# Side-chain swaps in a minibinder against a Dictyobacter Fido domain-containing protein

The target is a Fido domain-containing protein from Dictyobacter.

Target sequence: MNNGYELAYLDNETAIRANQIAGESGAVRDMNGLGSAMVAPRNAALYQQSNIVEQAAILIQRIALNHPFFDGNKRAAFILGSTLLMRNGYQLAYQNEHEEMELAYTIESMIAEKKFENLVQWIEKHLIASEDKESSDIEQVMQFIAKSHPRIIKYLGEN

Starting binder sequence: MTSLELADKALELIKNNPEYAQYADRVERFKQRIEDDGDDDDDDDDGSSINGKHRGYIYNVYRAVLADIEEAAQ

This is the structural model for those sequences.
């Protein structure tokens, strides 16, 4: 895992697993679109000086818009963005079902109305530092995210 | 349910589901911070305060373990 000087980024195999955890096959419709989405956070850090919140939002955006999978792109995008945060010492936190659904609506609005900044702001508002090293492997992290957010997963799968 | 009650329930579920043991220390730490502030959560907390975020994490752990228990019961 990372020392304190570099961010942990996710690879294509992780994205395929996220699609499978979301309930789909992991079959990739557009490998170039997947690869482009998965490198976008690091490129944003290098060339736009984007912070970790913006990088997570970019990952969500690119997976959802590039449609690299046959199905489950929005669900995979949510899992991947949250996983990027957790691997880098941050977590999304909200206290109730209403706030959980707010994130789902914000992701949908970012896609439908190109309101990327609203997603960034939502993440910033609900971000907490973990304050210790994440000891779980990446598979366990993704499973935890999916299990702790069943309403988001259901909503994004139906809409 | 108060944040302290939620934390206790999450820790109880973790005891019986050892694959989640790695989350217990973080839940304990966040519970202690809520307790130290004396802040009882209610519906007025918008979740952006630091204790609202601590509660939010505990809630995520609680739901994840609960989901596994419910799936196993099927």
């Amino acid at each position: 895992m990372n020392n304190g000087y570099e961010l942990a980024y996710l690879d294509n195999e992780t994205a395929i697993r996220a699609n499978q955890i979301a309930g789909e096959s992991g079959a990739v419709r557009d490998m170039n679109g997947l690869g482009s989405a998965m490198v976008a956070p690091r490129n944003a850090a290098l060339y736009q000086q984007s912070n970790i919140v913006e990088q997570a939002a970019i990952l969500i955006q690119r997976i959802a818009l590039n449609h690299p999978f046959f199905d489950g792109n929005k669900r995979a995008a949510f899992i991947l963005g949250s996983t990027l945060l957790m691997r880098n010492g941050y977590q999304l936190a909200y206290q109730n079902e209403h706030e959980e659904m707010e994130l789902a609506y914000t992701i949908e609005s970012m896609i439908a109305e190109k309101k990327f900044e609203n997603l960034v702001q939502w993440i910033e508002k609900h971000l907490i530092a973990s304050e210790d090293k994440e000891s779980s492997d990446i598979e366990q992290v993704m499973q935890f995210i999916a299990k702790s957010h069943p309403r988001i997963i259901k909503y994004l799968g139906e809409n | 349910m108060t944040s302290l009650e939620l934390a206790d329930k999450a820790l109880e579920l973790i005891k019986n589901n050892p694959e989640y043991a790695q989350y217990a220390d973080r839940v304990e730490r966040f519970k202690q911070r809520i307790e130290d502030d004396g802040d009882d959560d209610d519906d007025d907390d918008d979740g952006s305060s630091i204790n609202g975020k601590h509660r939010g994490y505990i809630y995520n752990v609680y739901r994840a373990v609960l989901a596994d228990i419910e799936e196993a019961a099927q």

All structures and binding effects described here are computed rather than measured, and they may be mistaken.

## H54->N and Y57->W

The first candidate combines H54->N and Y57->W in the binder's third helix, and predicted affinity falls. In the starting design, H54 rests against the target's I128 and Y57 against its Q91, both strand residues. The candidate cannot be placed reliably, so either the loss of the histidine ring or the bulk of tryptophan could be responsible. The starting design remains the current lead.

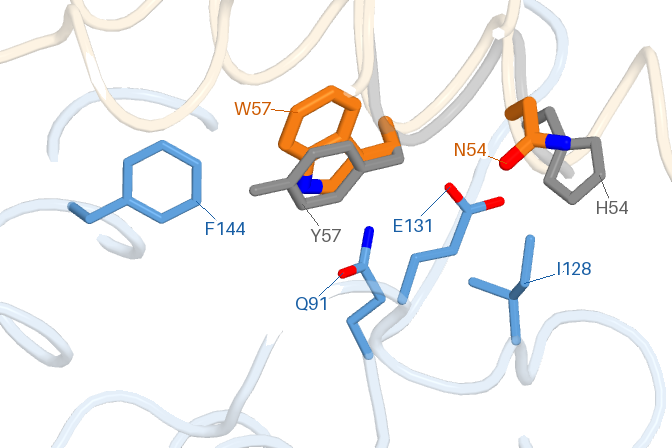
Y57->W and H54->N near target Q91, I128 and F144, with old side chains in gray, new ones in orange and target residues in blue. Only one of the repeated predictions is pictured each time, with dashes for its possible hydrogen bonds; a bond that most other predictions lack is treated as absent in the text.

## Y59->L

With Y59->L alone, predicted affinity rises. The tyrosine, in the third helix, only grazes the target's Y94, Q95 and R151, and leucine makes no lasting contact, while neighboring binder N60 gains contact with target F144. Leucine favors helices and may let this segment settle better, although the contacts do not establish that. This candidate becomes the current lead.

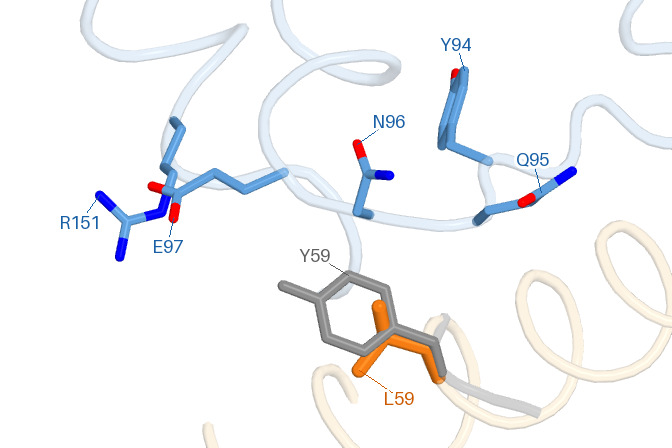
Y59->L beside target Y94, Q95, N96, E97 and R151.

## Q22->R, R55->M and R63->M

Predicted affinity falls sharply when Q22->R, R55->M and R63->M are made together. In the current lead, second-helix Q22 hydrogen-bonds to target S135 and S136, and R55 brushes target Q95. Binder R63 forms a salt bridge with target E100 and a hydrogen bond to the backbone of S148, neither of which methionine can reproduce. That loss is a plausible cause, but the candidate has no dependable pose and the swaps cannot be separated. All are discarded.

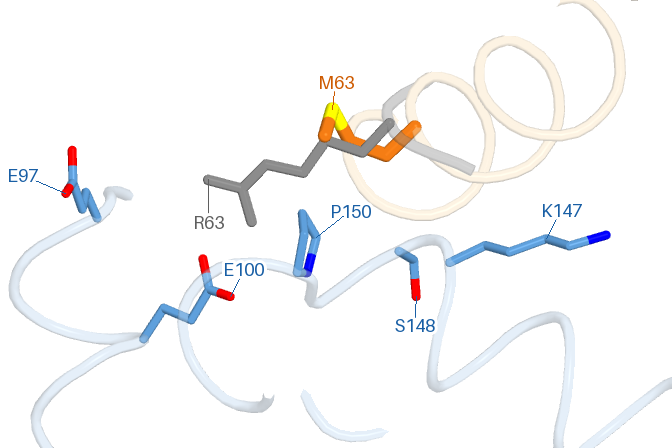
R63->M among target E97, E100, S148 and P150.

## A64->E

The single swap A64->E brings a steep fall in predicted affinity. Binder A64, in the third helix, lies against F144 and K147 of a target helix. Glutamate might seem a partner for the lysine, but no convincing complex emerges. A likely reason is the cost of stripping water from a carboxylate beside the phenylalanine ring. Alanine stays.

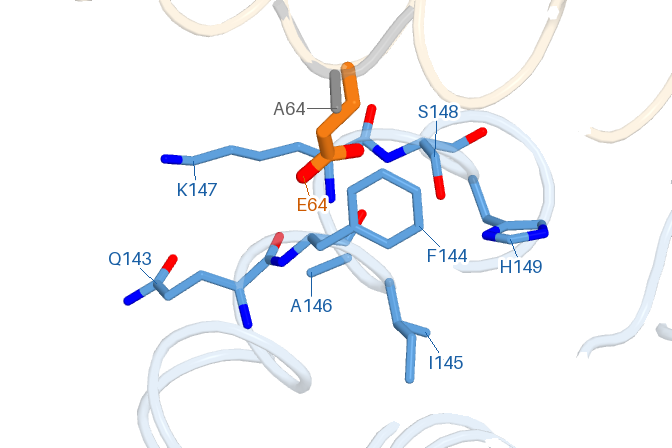
A64->E laid onto the earlier design's pose, near target Q143, F144, K147 and S148.

## A64->P

Predicted affinity also falls a long way with A64->P, and the binder's position becomes uncertain. Proline lacks the amide hydrogen that a helix needs, so it probably distorts the segment that presents residue 64 to target F144 and K147. The current lead is unchanged.

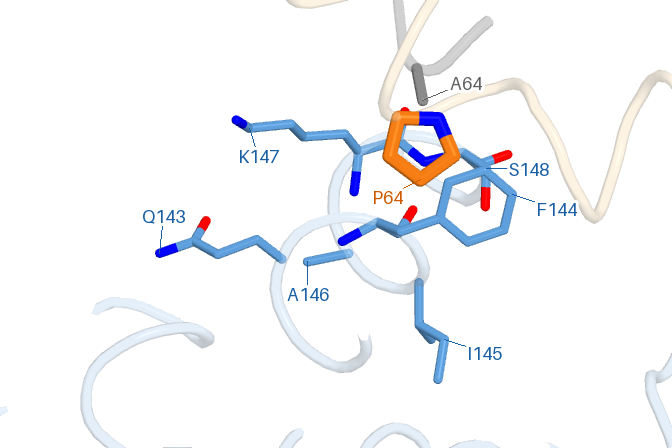
A64->P laid onto the earlier design's pose, facing target F144, K147 and S148.

## R33->G and A64->G

Pairing R33->G with A64->G makes predicted affinity fall heavily. The swaps remove the second-helix arginine that pairs with target E131 and the methyl group that meets target F144 and K147. Glycine also tends to loosen helices, so lost contacts and a weaker fold could both contribute. No reliable pose is available to distinguish them, and neither swap is kept.

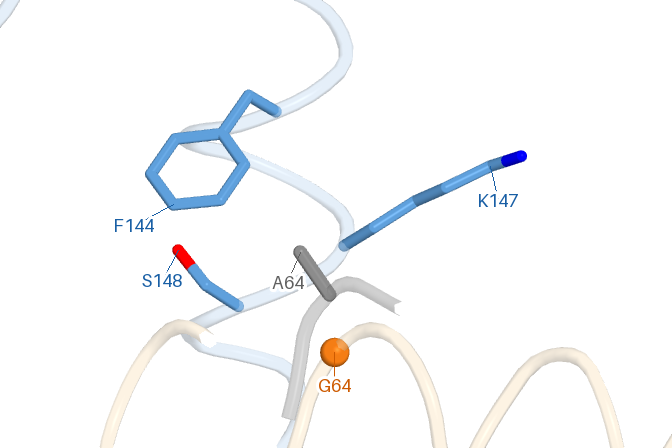
A64->G opposite target F144, K147 and S148.

## R55->N and Y57->S

A large fall in predicted affinity follows R55->N and Y57->S. Binder R55 has only a glancing contact with target Q95, whereas Y57 lays its ring against target Q91. Serine offers far less surface, and both replacements favor a helix less than the originals do. These explanations are tentative because the candidate finds no well-defined placement, and it is set aside.

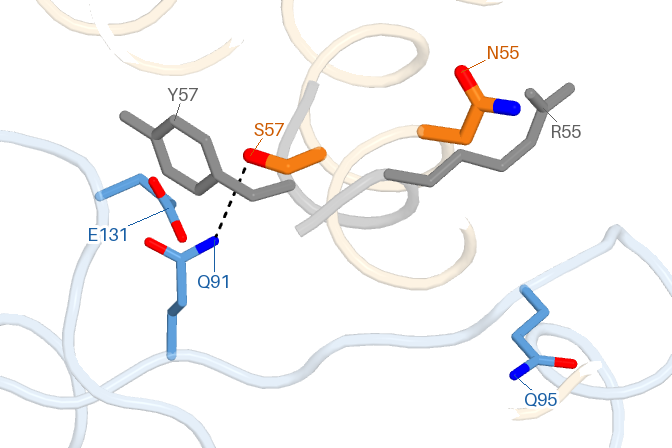
Y57->S and R55->N near target Q91, Q95 and E131.

## K53->F and G56->Y

The candidate carrying K53->F and G56->Y sees predicted affinity fall. Binder K53 lies along target H126, L127 and I128 and hydrogen-bonds to the backbone of K125 and L127. Phenylalanine touches A93 and I128 but cannot make those bonds. Where G56 scarcely reaches the target, tyrosine spreads over Y94 through E97 and hydrogen-bonds to E100.

The binder shifts, and its Q22 trades target S136 for Q140. The added aromatic surface apparently fails to repay the lost backbone bonds or the displacement, and the current lead stands.

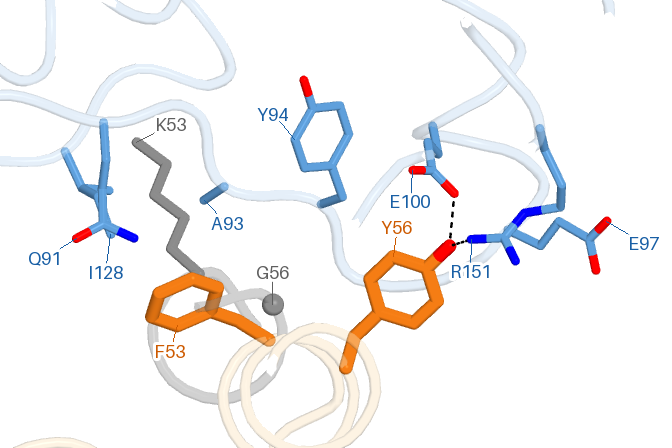
K53->F and G56->Y among target A93, Y94, E97, E100 and I128.

## F30->Y

Predicted affinity rises with F30->Y in the second helix. The ring keeps its contact with target I128 and now also reaches E131, suggesting that a hydroxyl suits this border between nonpolar and charged surface. Elsewhere, binder R55 gains a hydrogen bond to the backbone of target Q95, the backbone of N60 bonds to target S148, and R63 meets target P150. Although binder Q22 lets go of S135 and S136, this candidate is the new current lead.

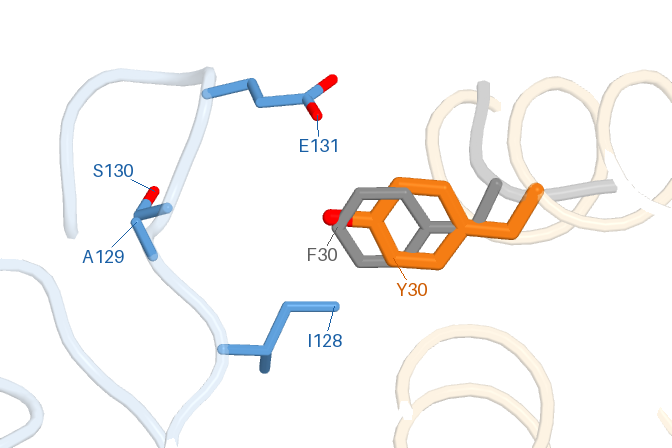
F30->Y beside target I128, A129, S130 and E131.

## Y23->F, D42->N and R55->N

Together, Y23->F, D42->N and R55->N cause predicted affinity to fall markedly. Binder Y23 sits against target F144, loop residue D42 skims target Q95, and R55 bonds to the Q95 backbone. The swaps remove a hydroxyl, a negative charge and arginine's long reach. R55->N has now appeared twice in sharply weaker predictions, but never alone, and without a trustworthy pose the cause stays open. None is retained.

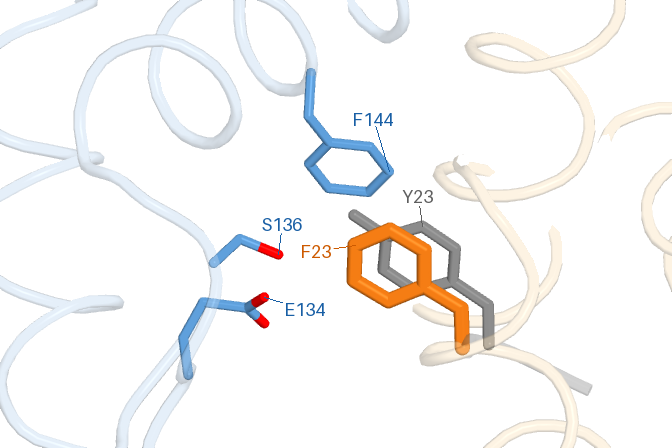
Y23->F near target E134, S136 and F144.

## R33->K and L59->Y

For R33->K with L59->Y, predicted affinity falls substantially and the docking is unresolved. Lysine keeps the charge that binder R33 offers target E131, but has a shorter reach and different hydrogen-bonding geometry. L59 is only marginally in contact with target Y94 through N96, and restoring tyrosine undoes an earlier gain. The reversal may explain part of the fall, so lysine's share is unknown. Both swaps are dropped.

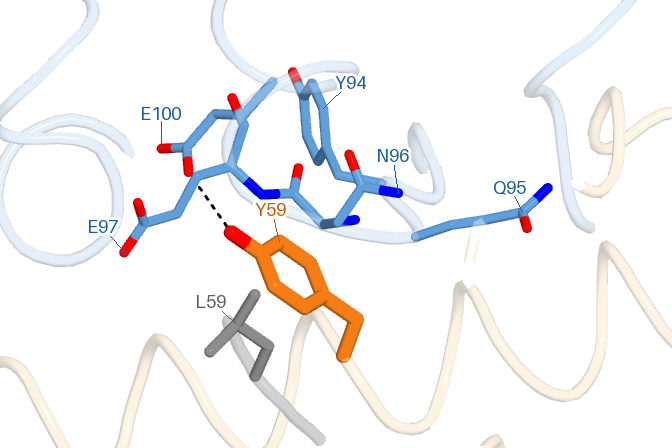
L59->Y beside target Y94, Q95, N96 and E97.

## G47->Y and K53->M

Predicted affinity falls far below that of the current lead with G47->Y and K53->M. The backbone of binder G47, in a loop, hydrogen-bonds to target E99, while K53 runs along target H126 through I128 and bonds to the L127 backbone. Methionine lacks the amino group for that bond, and tyrosine may crowd the loop, though no credible pose confirms either idea. The candidate goes no further.

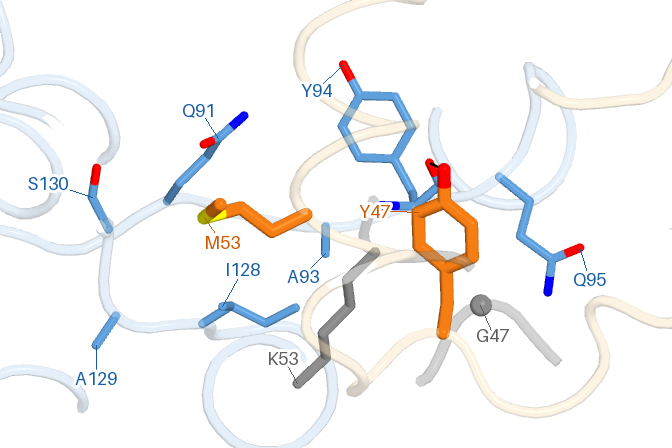
K53->M and G47->Y near target A93, Y94, Q95 and I128.

## A21->S and G47->P

When A21->S accompanies G47->P, predicted affinity rises. Binder position 21 has no persistent target contact before or after. Proline gives up glycine's backbone bond to target E99 and instead leans on H126, and its ring may steady the loop. Binder Q22 also gains a hydrogen bond to the backbone of target S135, and Y57 gains one to target E134. Neither swap is tested alone, and both enter the current lead.

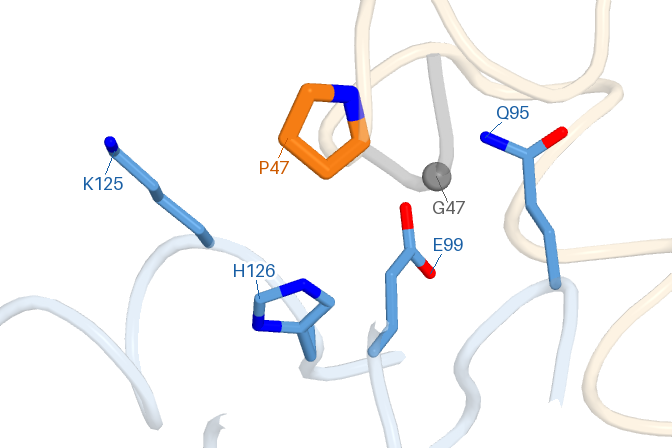
G47->P near target E99, K125 and H126.

## G52->A and D68->N

Another pair, G52->A and D68->N, makes predicted affinity rise. Binder position 52 remains at the fringe of target Q95, so alanine may act by stabilizing the start of the third helix. At position 68, a salt bridge to target K147 becomes a hydrogen bond, which suggests that a charge is not essential there. Binder D43 now engages target N96, Q22 moves from target S135 to Q140, and Y57 loses its bond to target E134. The pair is carried forward.

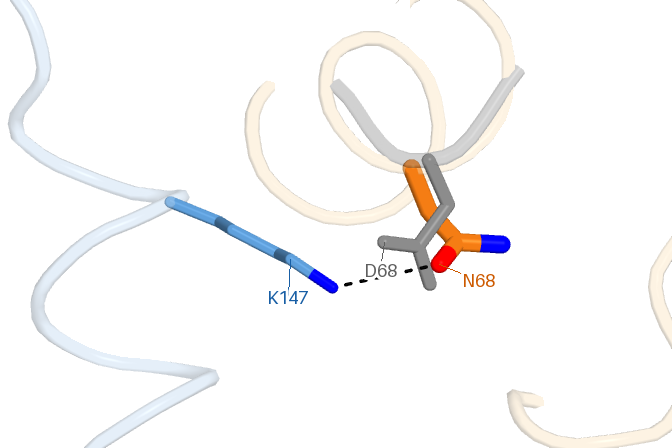
D68->N beside target K147.

## Y23->R

On its own, Y23->R produces a pronounced fall in predicted affinity. Arginine still touches target F144 and adds a salt bridge to E134. However, binder R26 loses its own bridge to E134, Y30 loses target E131, and Q22 exchanges target Q140 for S136. The new arginine seems to compete for an acid that already has a partner, while giving up an aromatic ring against F144. Tyrosine is retained.

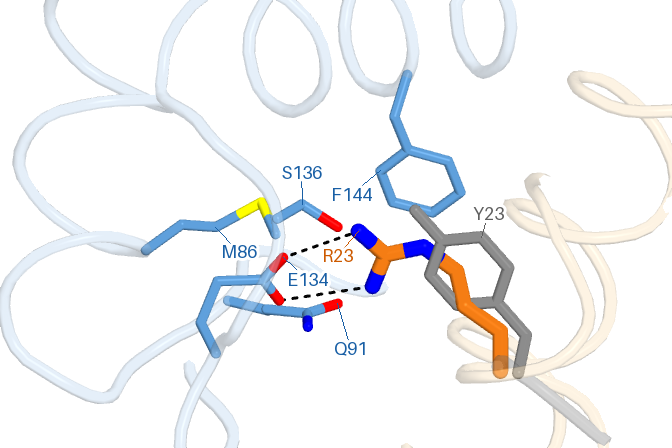
Y23->R among target E134, S136 and F144.

## R26->F and N68->Y

Predicted affinity falls considerably with R26->F and N68->Y. Binder R26 bridges to target E134 and bonds to the backbone of A129, whereas phenylalanine merely lies against E131 and D132, probably a poor match for those acids. Tyrosine at 68 replaces the hydrogen bond to target K147 with packing and a bond to the F144 backbone. Binder Y30 also loses target E131, and D43 its bond to target N96. The current lead keeps R26 and N68.

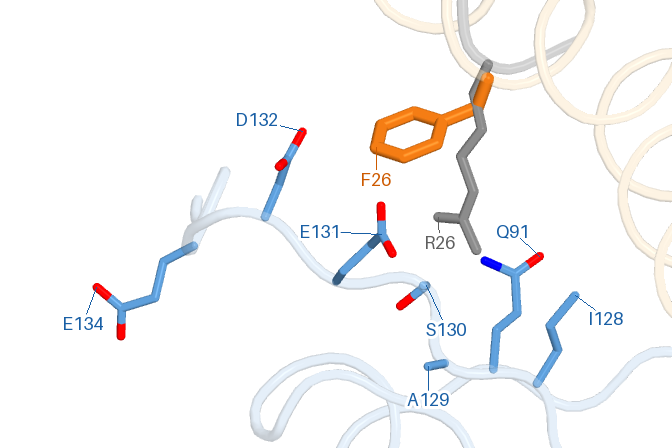
R26->F near target A129, E131, D132 and E134.

## D39->G, D45->L and A64->Y

With D39->G, D45->L and A64->Y, predicted affinity rises. Neither loop aspartate holds the target steadily. G39 stays out of contact, while L45 bonds through its backbone to target Q95, and removing the acids may ease repulsion within this aspartate-rich binder loop. Y64 keeps alanine's contacts with target F144 and K147 and extends to Q143, so the site has room for a ring.

Binder Y23 also gains a hydrogen bond to target Q140 and P47 meets target E99, while S48 leaves target K125. The gain belongs to the swaps jointly, and all are kept.

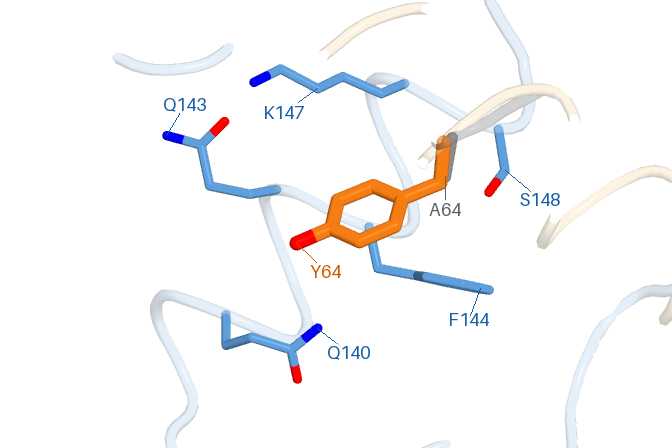
A64->Y against target Q143, F144 and K147.

## What the predictions favor

That last candidate is the best overall, with a confidently modelled interface and predicted affinity far above the start. It carries A21->S, F30->Y, D39->G, D45->L, G47->P, G52->A, Y59->L, A64->Y and D68->N.

Final binder sequence: MTSLELADKALELIKNNPEYSQYADRVERYKQRIEDDGGDDDDDLDPSSINAKHRGYILNVYRYVLANIEEAAQ

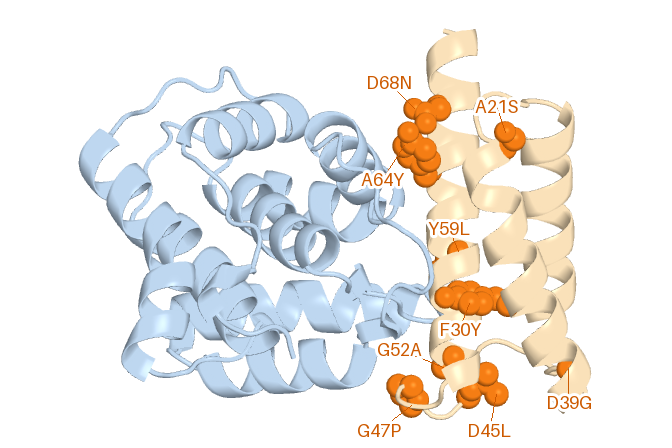
The whole final complex, with the target in pale blue, the binder in pale orange and side chains that differ from the start as orange spheres.

Around target F144, the predictions favor uncharged packing from binder Y23, V61 and position 64, where alanine is tolerated and tyrosine appears in the best design. Nearby, target K147 takes a hydrogen bond from N68 and a salt bridge from E71. The target's acids call for arginines, with R26, R29 and R33 facing E131, D132 and E134, and R63 facing E97 and E100.

Along the target's strands, the favored residues are tyrosines at 30 and 57, against I128 and Q91, and hydrogen-bonding side chains at 53 and 60, which reach the backbone of L127 and L92. Binder R55 does the same at loop residue Q95. At the margins, leucine is preferred to tyrosine at 59, and proline at 47 and alanine at 52 accompany gains.

The clearest swaps to avoid are glutamate or proline at 64 and arginine at 23. Evidence from combined swaps also argues against replacing K53, Y57 or the interface arginines, and against adding bulk at the expense of established polar contacts.